The target is the bacillithiol system redox-active protein YtxJ from Bacteroidota, possibly a single domain of it, and the binder is a nanobody.

Target sequence: MKLFGSILGGTNKPENSSLSWQHLTDQLMLEELKEVSFEQPVMVYKHSTRCGISSMMLSRLERNYDLEQDALRCYFLDLIKYRNLSEQLAEAFGVRHESPQVMLIRNGKAVYHASHGDIDLTTIKEFLGL

Starting nanobody: QVQLVESGGGLVQAGGSLRLSCAASGFTDPIDYVHWYRQAPGKEREWVAAIRISTGSTHYADSVKGRFTISRDNAKNTVYLQMNSLKPEDTAVYYCNVDDYDASGVVYDYWGQGTQVTVSS

Predicted complex (target, then binder):
């Protein structure tokens, strides 16, 4: 029997198995993701393994993720390991590099970005019309 | 000095064809994608098609697949949209669009003036 607001504080951890990161590791994958963005929306998450805010935002995003697998194609970019690729991504889409940062890409264009504490799944879903 | 100039719009009966052109000039960096968008009265602008200039790769909105063909002529710096089997629903102003970036990474969306396509039933 649930007498308190268990619906408010109940399972706030939906089945997160649907989030599947494709790690962005080279320039050919960057060029391919532009083409992919014509078929489904693309999200790129730029992560710094040396940044507490980046780890906190990543954890929050992953914990709250509840989208269907084909709703959003998710890429992960390790900024410490692939610094030059982060610069290439910023140039390709005209979005100044920040860490952490999320970018949404549709039809070959960056259509939304957010950085630091502004990274939030609810806002991302609203922008996607979900 | 960047310019995108659309042409080829007009009035056509349903089932007919038109070819739109987008002539690009004044760009100093290589163009990546050229897009076509359209906007019907009272509706939001909608993406129609794109071509990647370096590879010739083409992409289409579901509503136009099989009827429209985007192509390029690199010698003329011109992209075409061949529109076949036109329907009244295709009535819109059609816009050519290219993104460009300055040295500081600021994005500039360049748009042509648009060309009217009217399909009568």
């Amino acid at each position: 029997m649930k007498l308190f607001g268990s619906i408010l504080g109940g399972t706030n951890k939906p089945e997160n198995s649907s989030l599947s990161w494709q790690h962005l590791t080279d320039q050919l994958m960057l060029e391919e993701l532009k083409e992919v963005s014509f078929e489904q929306p693309v999200m790129v998450y730029k992560h710094s393994t040396r940044c507490g805010i980046s780890s906190m935002m990543l954890s929050r995003l992953e914990r709250n993720y509840d989208l269907e697998q084909d709703a959003l194609r998710c890429y992960f970019l390790d900024l410490i390991k692939y610094r030059n690729l982060s610069e290439q991504l910023a140039e390709a889409f005209g979005v100044r590099h920040e860490s952490p940062q999320v970018m949404l890409i549709r039809n070959g264009k960056a259509v939304y970005h957010a950085s630091h504490g502004d990274i939030d799944l609810t806002t991302i879903k609203e922008f996607l019309g979900l | 000095q960047v310019q995108l100039v659309e042409s080829g719009g007009g009035l056509v009966q349903a089932g007919g064809s038109l070819r739109l052109s987008c002539a690009a000039s004044g760009f100093t960096d290589p163009i990546d994608y050229v897009h076509w968008y359209r906007q019907a009265p009272g509706k939001e602008r909608e993406w129609v098609a794109a071509i990647r200039i370096s590879t010739g790769s083409t992409h289409y909105a579901d509503s136009v697949k099989g009827r429209f063909t985007i192509s390029r002529d690199n010698a003329k710096n011109t992209v075409y949209l061949q529109m076949n089997s036109l329907k009244p629903e295709d009535t819109a102003v059609y816009y050519c669009n290219v993104d460009d970036y300055d040295a500081s990474g600021v994005v500039y969306d360049y748009w042509g003036q648009g060309t009217q396509v009217t399909v009568s039933s």

The structures and the effects on binding described here are all computed, reasonable guesses from a structure prediction model at best, and none has been measured. Residues are numbered sequentially along each chain, not by an antibody scheme.

## Mutant 1: Y33F, D99N, S104K, V107F

The first mutant combines four mutations in the starting nanobody: Y33F in CDR1, and D99N, S104K and V107F in CDR3. Its computed binding goes down by a large margin, so the starting design remains the running best.

In the starting design, Y33 lies against the target's K34 and F38 and hydrogen-bonds to E35. D99 forms a salt bridge with the target's K109, V107 touches G94, and S104 only grazes R96. The model does not settle on a reliable placement for the mutant, so its new contacts cannot be read. Two of the losses are still clear from the chemistry: phenylalanine lacks the hydroxyl that lets tyrosine hydrogen-bond, and asparagine lacks the negative charge that pairs with K109. Either loss may contribute, but with four mutations made together, none can be singled out.

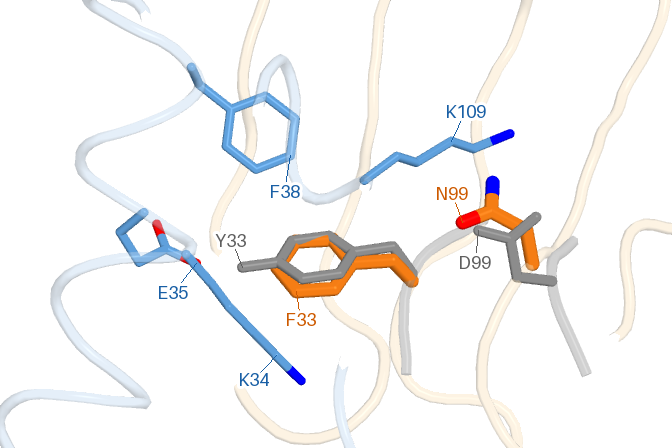
Y33F and D99N, with the old side chains in gray, the new ones in orange and target residues K34, E35, F38 and K109 in blue; the mutant is laid onto the earlier design's pose. Here and below, any dashes link polar atoms that lie close in one sampled model; a bond that most other predictions lack is treated as absent in the text.

## Mutant 2: H59Y

This mutant carries one mutation, H59Y, in CDR2. It ranks far lower than the running best, which stays unchanged.

H59 does two jobs in the starting design: it hydrogen-bonds to the target's E35 and rests against F38. Tyrosine is also aromatic and can also hydrogen-bond, so the swap looks conservative on paper. Yet the predicted placement becomes unreliable, and no replacement contacts can be assigned. Tyrosine is the larger side chain, and a plausible inference is that the space beside E35 and F38 does not easily accommodate the extra bulk. Because this is a single mutation, the predicted loss belongs to position 59 alone.

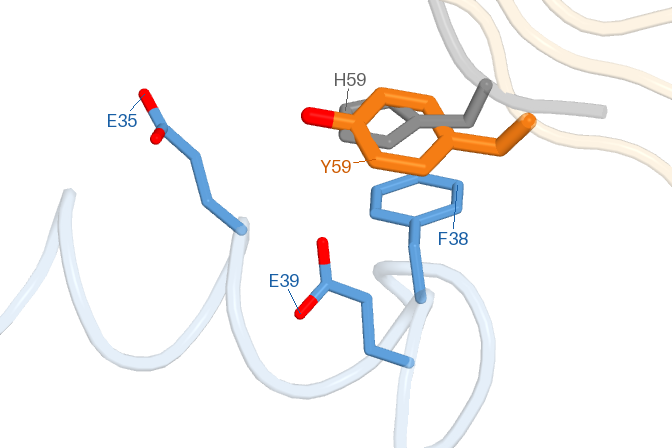
H59Y, shown with target residues E35, F38 and E39.

## Mutant 3: H35Y, A50K, N97Q, G105L

Four mutations are made together here: H35Y in CDR1, A50K in CDR2, and N97Q and G105L in CDR3. The mutant is predicted to bind much worse, and the starting design is kept.

H35 sits against the target's F38 and K109, and A50 also touches F38. N97 hydrogen-bonds to K109, while G105 makes only marginal contact with G94. Once again the model gives no dependable placement from which to read the new contacts. A50K probably suits its surroundings poorly, since it replaces a small nonpolar side chain with a long, charged one where the neighbor is the nonpolar F38. The other three mutations may matter as much, and this mutant cannot separate them.

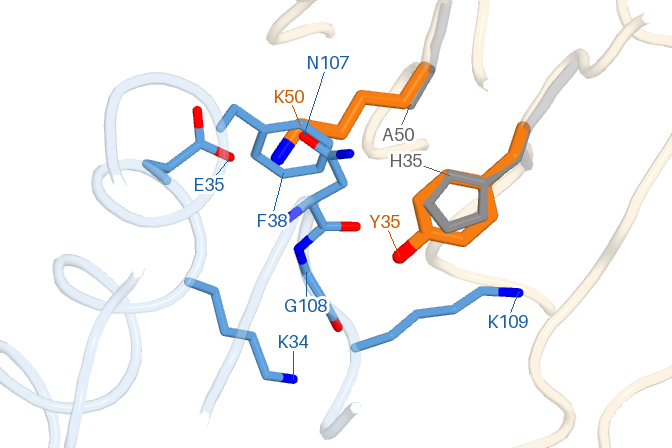
H35Y and A50K, shown with target residues K34, E35, F38, N107, G108 and K109; the mutant is laid onto the earlier design's pose.

## Mutant 4: S104Q

S104Q changes a single CDR3 residue at the edge of the interface. Predicted binding is essentially unchanged, and the mutation is not carried forward.

S104 has only a glancing contact with the target's R96, and Q104 has no lasting contact at all. There is a side effect: the binder's Y101 loses both its hydrogen bond to the backbone of A92 and its contact with that residue. That these losses leave the ranking level suggests that Y101's hold on A92 contributes little to the prediction.

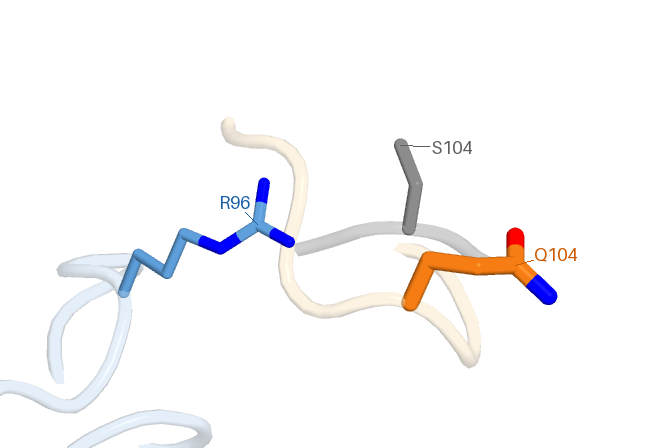
S104Q, shown with target residue R96.

## Mutant 5: S104D

The same position is now given a negative charge by S104D. The outcome is again about level with the running best, so serine stays.

An acid facing the target's R96 might be expected to form a salt bridge, but none appears in the model. D104 makes the same slight contact as serine did. Y101 again loses its hydrogen bond to the A92 backbone, with no clear effect on the ranking. Opposite charges help only when they come close enough to pair, and the model does not show that here.

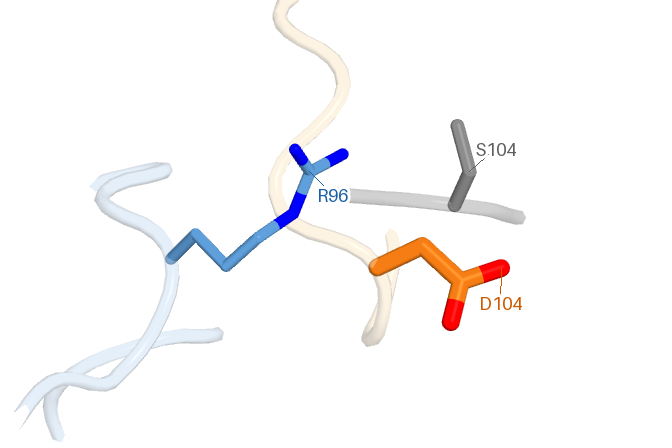
S104D, shown with target residue R96.

## Mutant 6: Y33V, S57R, H59V, S104D

This mutant joins Y33V in CDR1, S57R and H59V in CDR2, and S104D in CDR3. Computed binding falls sharply, and none of the four mutations is kept.

In the running best, Y33, S57 and H59 all hydrogen-bond to the target's E35, and Y33 and H59 also lie against F38. The mutant's own placement is too uncertain to show what replaces these contacts. Valine's side chain cannot hydrogen-bond, so the two valines would leave E35 with fewer polar partners, which is a likely part of the loss. S104D was neutral by itself, which makes it an unlikely main cause. The shares of the other three remain unknown.

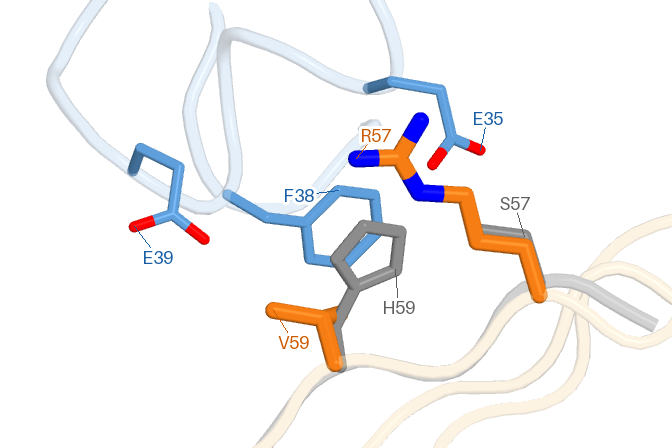
H59V and S57R, shown with target residues E35, F38 and E39; the mutant is laid onto the earlier design's pose.

## Mutant 7: Y101I

Y101I replaces an aromatic CDR3 residue with a smaller, purely nonpolar one. The mutant ranks higher than the starting design and becomes the running best, so I101 is carried forward.

Y101 touches the target's A92, F93 and G94 and hydrogen-bonds to the backbone of A92. I101 keeps the contacts with F93 and G94 but gives up those with A92. Elsewhere, R52 loses its salt bridge with E31 and its hydrogen bond to the E31 backbone. On contacts alone this looks like a net loss, so the contacts do not explain the gain. They do agree with the two S104 mutants in one respect: the tyrosine's hydrogen bond to A92 appears dispensable.

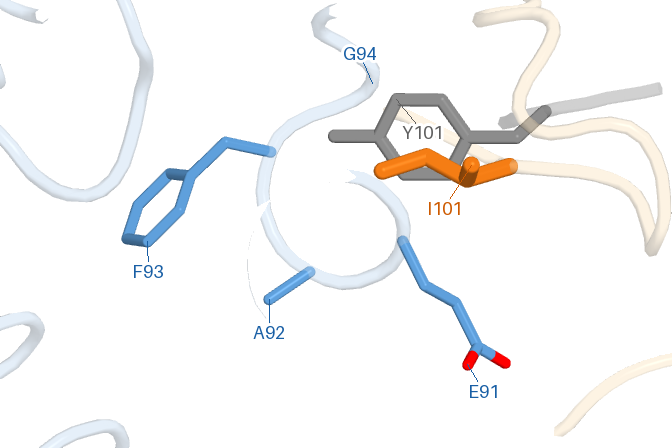
Y101I, shown with target residues E91, A92, F93 and G94.

## Mutant 8: V107F

With I101 in place, V107F enlarges a nonpolar CDR3 residue. Predicted binding is stronger, and F107 joins I101 in the running best.

V107 touches only G94 of the target, whereas F107 reaches both F93 and G94. I101 gives up its contact with F93, so the phenylalanine partly takes over that role. Y33 also gains contact with E35, and the framework residue Y37 with K109. The larger aromatic side chain probably helps by covering more of the nonpolar surface around F93. V107F was also present in the first mutant, which fell far behind; this result makes it an unlikely culprit there, although the background now differs at position 101.

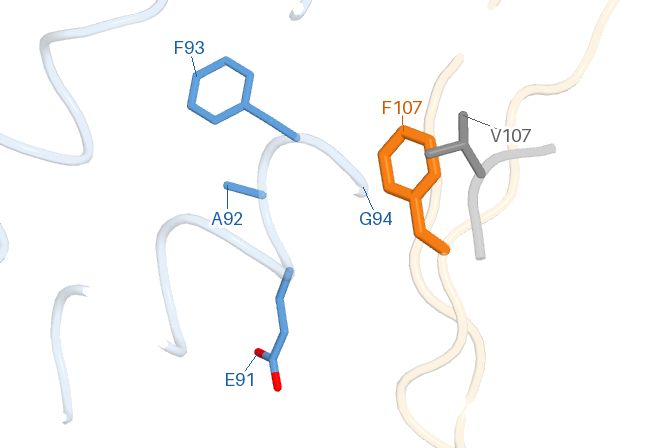
V107F, shown with target residues E91, A92, F93 and G94.

## Mutant 9: R52Y

R52Y removes a positive charge from CDR2. The mutant ranks far lower, and R52 is retained.

In the current running best, R52 lies against the target's E35. Y52 makes no lasting contact with the target, and Y33 loses its contact with E35 as well. The target's surface is acidic here, with E31 close to E35, so an uncharged tyrosine is probably a poor substitute for arginine.

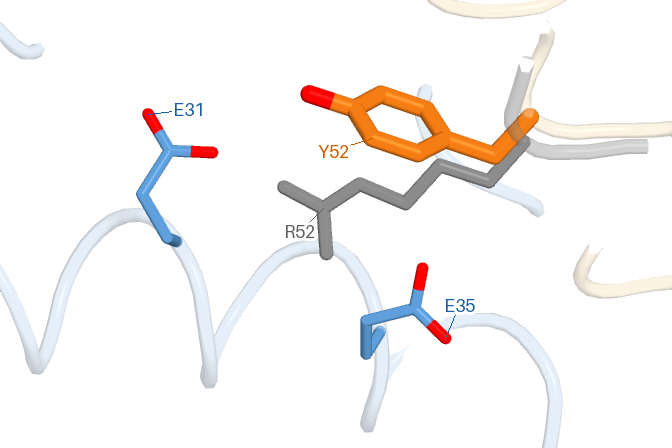
R52Y, shown with target residues E31 and E35.

## Mutant 10: Y33M

Y33M isolates a position that has so far changed only in company. It is predicted to bind far worse than the running best, and the tyrosine stays.

Y33 touches the target's K34, E35 and F38 and hydrogen-bonds to E35. M33 still reaches K34 and F38 but loses both the contact and the hydrogen bond with E35. Nonpolar contact therefore survives while the polar link disappears. The likely lesson is that greasy contact alone is not enough at position 33.

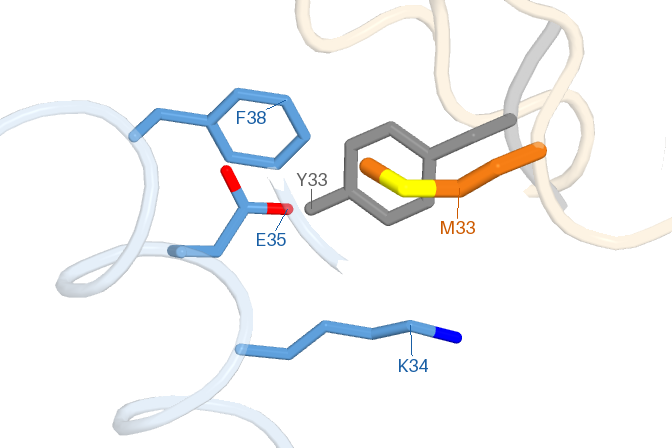
Y33M, shown with target residues K34, E35 and F38.

## Mutant 11: A50P, S57G, D99G, F107Y

Four mutations are combined: A50P and S57G in CDR2, and D99G and F107Y in CDR3. Computed binding drops by a wide margin, and the running best is unchanged.

Before the change, A50 touches the target's F38, S57 hydrogen-bonds to E35, D99 forms a salt bridge with K109, and F107 covers F93 and G94. No trustworthy placement emerges for the mutant, so its contacts are unknown. Glycine has no side chain to carry a charge or hydrogen-bond, so D99G and S57G remove the means of holding K109 and E35. That may explain part of the fall, but the four effects cannot be separated.

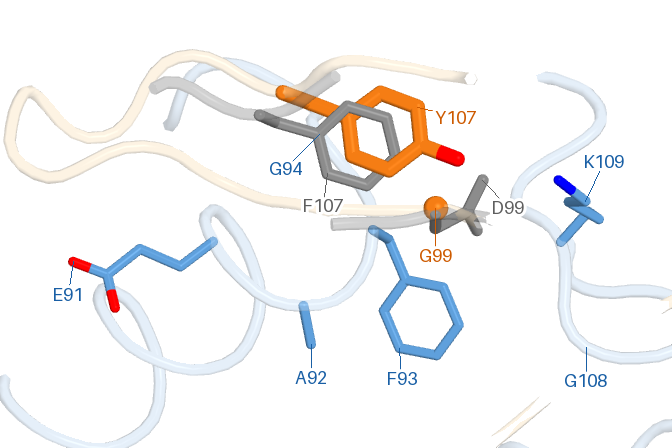
F107Y and D99G, shown with target residues E91, A92, F93, G94, G108 and K109; the mutant is laid onto the earlier design's pose.

## Mutant 12: D29G, D100A, I101R, F107I

This mutant combines D29G in CDR1 with D100A, I101R and F107I in CDR3. It ranks higher than its parent, and all four mutations enter the running best.

Neither D29 nor D100 has a lasting contact with the target, before or after mutation. I101 rests against E91 in the parent; R101 instead lies near K34, where two positive charges should repel. F107 gives up F93 and G94, while I107 touches A92 and forms a hydrogen bond between its own backbone and that of E91. That backbone link is the clearest favorable change, though Y33 loses its contact with E35 and R52 now also sits near K34. The contacts do not settle which mutation is responsible for the gain.

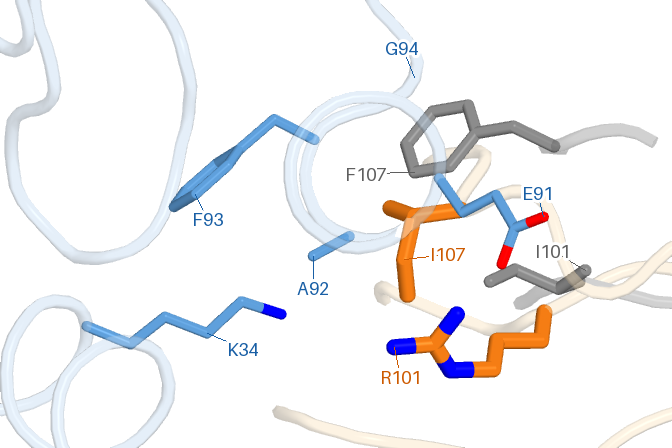
F107I and I101R, shown with target residues K34, E91, A92, F93 and G94.

## Mutant 13: R52K

R52K keeps the positive charge at position 52 but changes the side chain that carries it. The mutant is on a par with the running best, and arginine is kept.

In this background R52 forms salt bridges with the target's E31 and E35, hydrogen-bonds to the E31 backbone, and lies near the like-charged K34. K52 retains only the salt bridge with E31. Set beside the large loss with R52Y, this suggests that positive charge matters more here than arginine's full set of contacts.

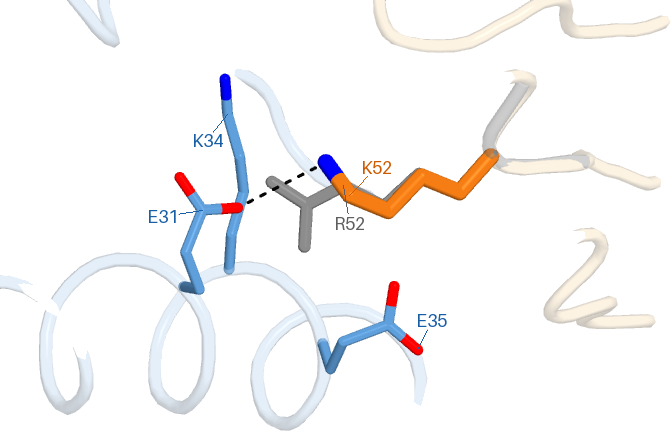
R52K, shown with target residues E31, K34 and E35.

## Mutant 14: Y33E

Y33E places an acid in CDR1. Predicted binding is far weaker, and Y33 is kept.

The tyrosine touches K34 and F38 and hydrogen-bonds to E35. Glutamate could in principle attract K34, but it also brings a negative charge towards the target's E35, and that repulsion is a reasonable explanation for the loss. The model no longer places the mutant reliably, so neither interaction can be confirmed.

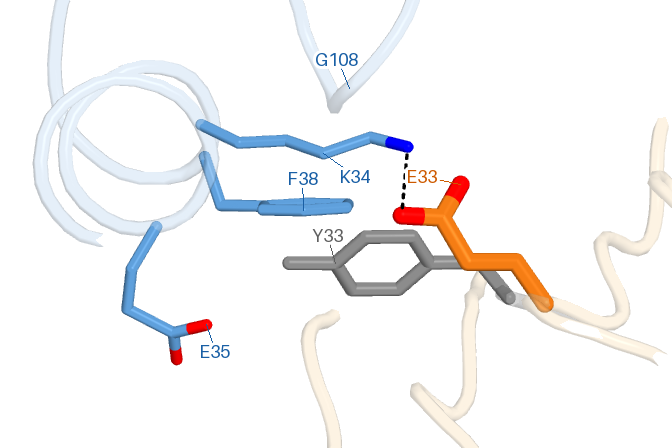
Y33E, shown with target residues K34, E35, F38 and G108.

## Mutant 15: H35L, H59V, R101M, I107H

Here H35L in CDR1 and H59V in CDR2 are joined by R101M and I107H in CDR3. The mutant is predicted to bind far worse, and the running best stands.

The binder shifts to a different place on the target. L35 now touches M56 and V59 touches I53, in place of the contacts that H35 made with F38 and K109 and that H59 made with E35 and F38. M101 has no lasting contact, and H107 lies against R63, to which its backbone hydrogen-bonds. Replacing two polar histidines with nonpolar side chains may loosen the hold on the original site, but the contributions of the four mutations cannot be divided.

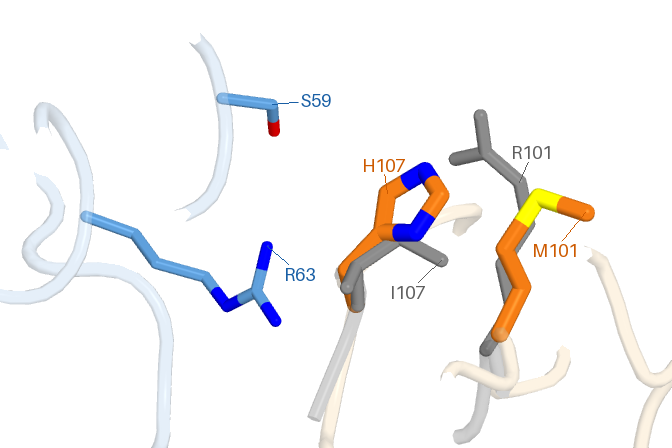
I107H and R101M, shown with target residues S59 and R63; the old binder is laid onto the new pose.

## Mutant 16: N97E

N97E puts a negative charge in CDR3 near the target's K109. The mutant ranks lower than the running best, a plain loss though not a large one, and N97 is retained.

N97 hydrogen-bonds to K109, and E97 replaces that with a salt bridge, which looks like an improvement in isolation. However, Y37 loses its contact with K109. The running best already has D99 and D109 paired with this lysine, so a third acid probably adds little.

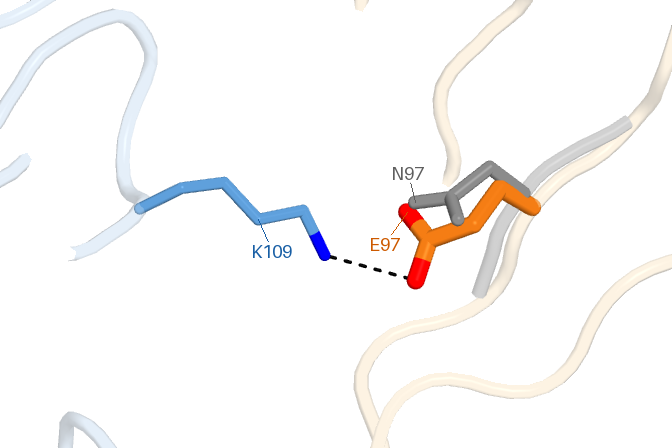
N97E, shown with target residue K109.

## The final design

The best design overall is the one that entered with mutant 12. It differs from the starting nanobody by D29G, D100A, Y101R and V107I, and its computed binding is far stronger than that of the start.

Final nanobody: QVQLVESGGGLVQAGGSLRLSCAASGFTGPIDYVHWYRQAPGKEREWVAAIRISTGSTHYADSVKGRFTISRDNAKNTVYLQMNSLKPEDTAVYYCNVDARDASGVIYDYWGQGTQVTVSS

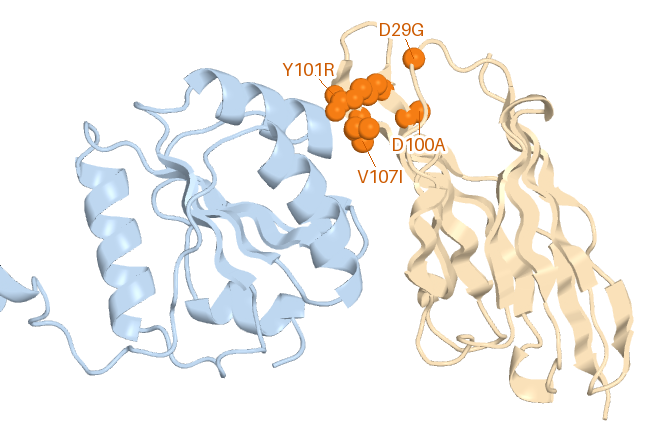
The whole final complex, with the target in pale blue, the binder in pale orange and the side chains that differ from the start as orange spheres.

## What this target wants from a binder

The predictions favor a binder that grips the helix residues E31, K34, E35 and F38, holds K109, and reaches the stretch from E91 to G94.

At position 33, they favor tyrosine, which combines contact with K34 and F38 and a hydrogen bond to E35. Methionine and glutamate each fail badly alone, and phenylalanine and valine appear only in failing groups. Position 59 favors histidine: tyrosine alone is costly, and both groups containing valine do poorly. Position 52 needs a positive charge for the acidic E31 and E35; lysine serves about as well as arginine, while tyrosine does not.

Near F38, the safest choices are to keep H35 and the small A50, although their replacements were tested only in groups. The same caution applies to S57, which hydrogen-bonds to E35. For K109, the predictions favor keeping D99 as its acidic partner, again on grouped evidence, and N97 as a neutral one. An additional acid at position 97 is predicted to weaken binding.

Position 107 is more open to change. Phenylalanine improves on valine when tested alone, and isoleucine belongs to the group that improves further, so a nonpolar side chain is a sensible choice. Position 101 does not need its original tyrosine: isoleucine is better alone, and arginine is acceptable within the final group despite lying near K34. Position 104 contributes little, as glutamine and aspartate both leave the prediction level. The benefit of D29G and D100A remains unproven individually.

Above all, the predictions advise against giving up the polar links to E35, removing the positive charge opposite E31 and E35, or adding charge merely because an oppositely charged residue is nearby.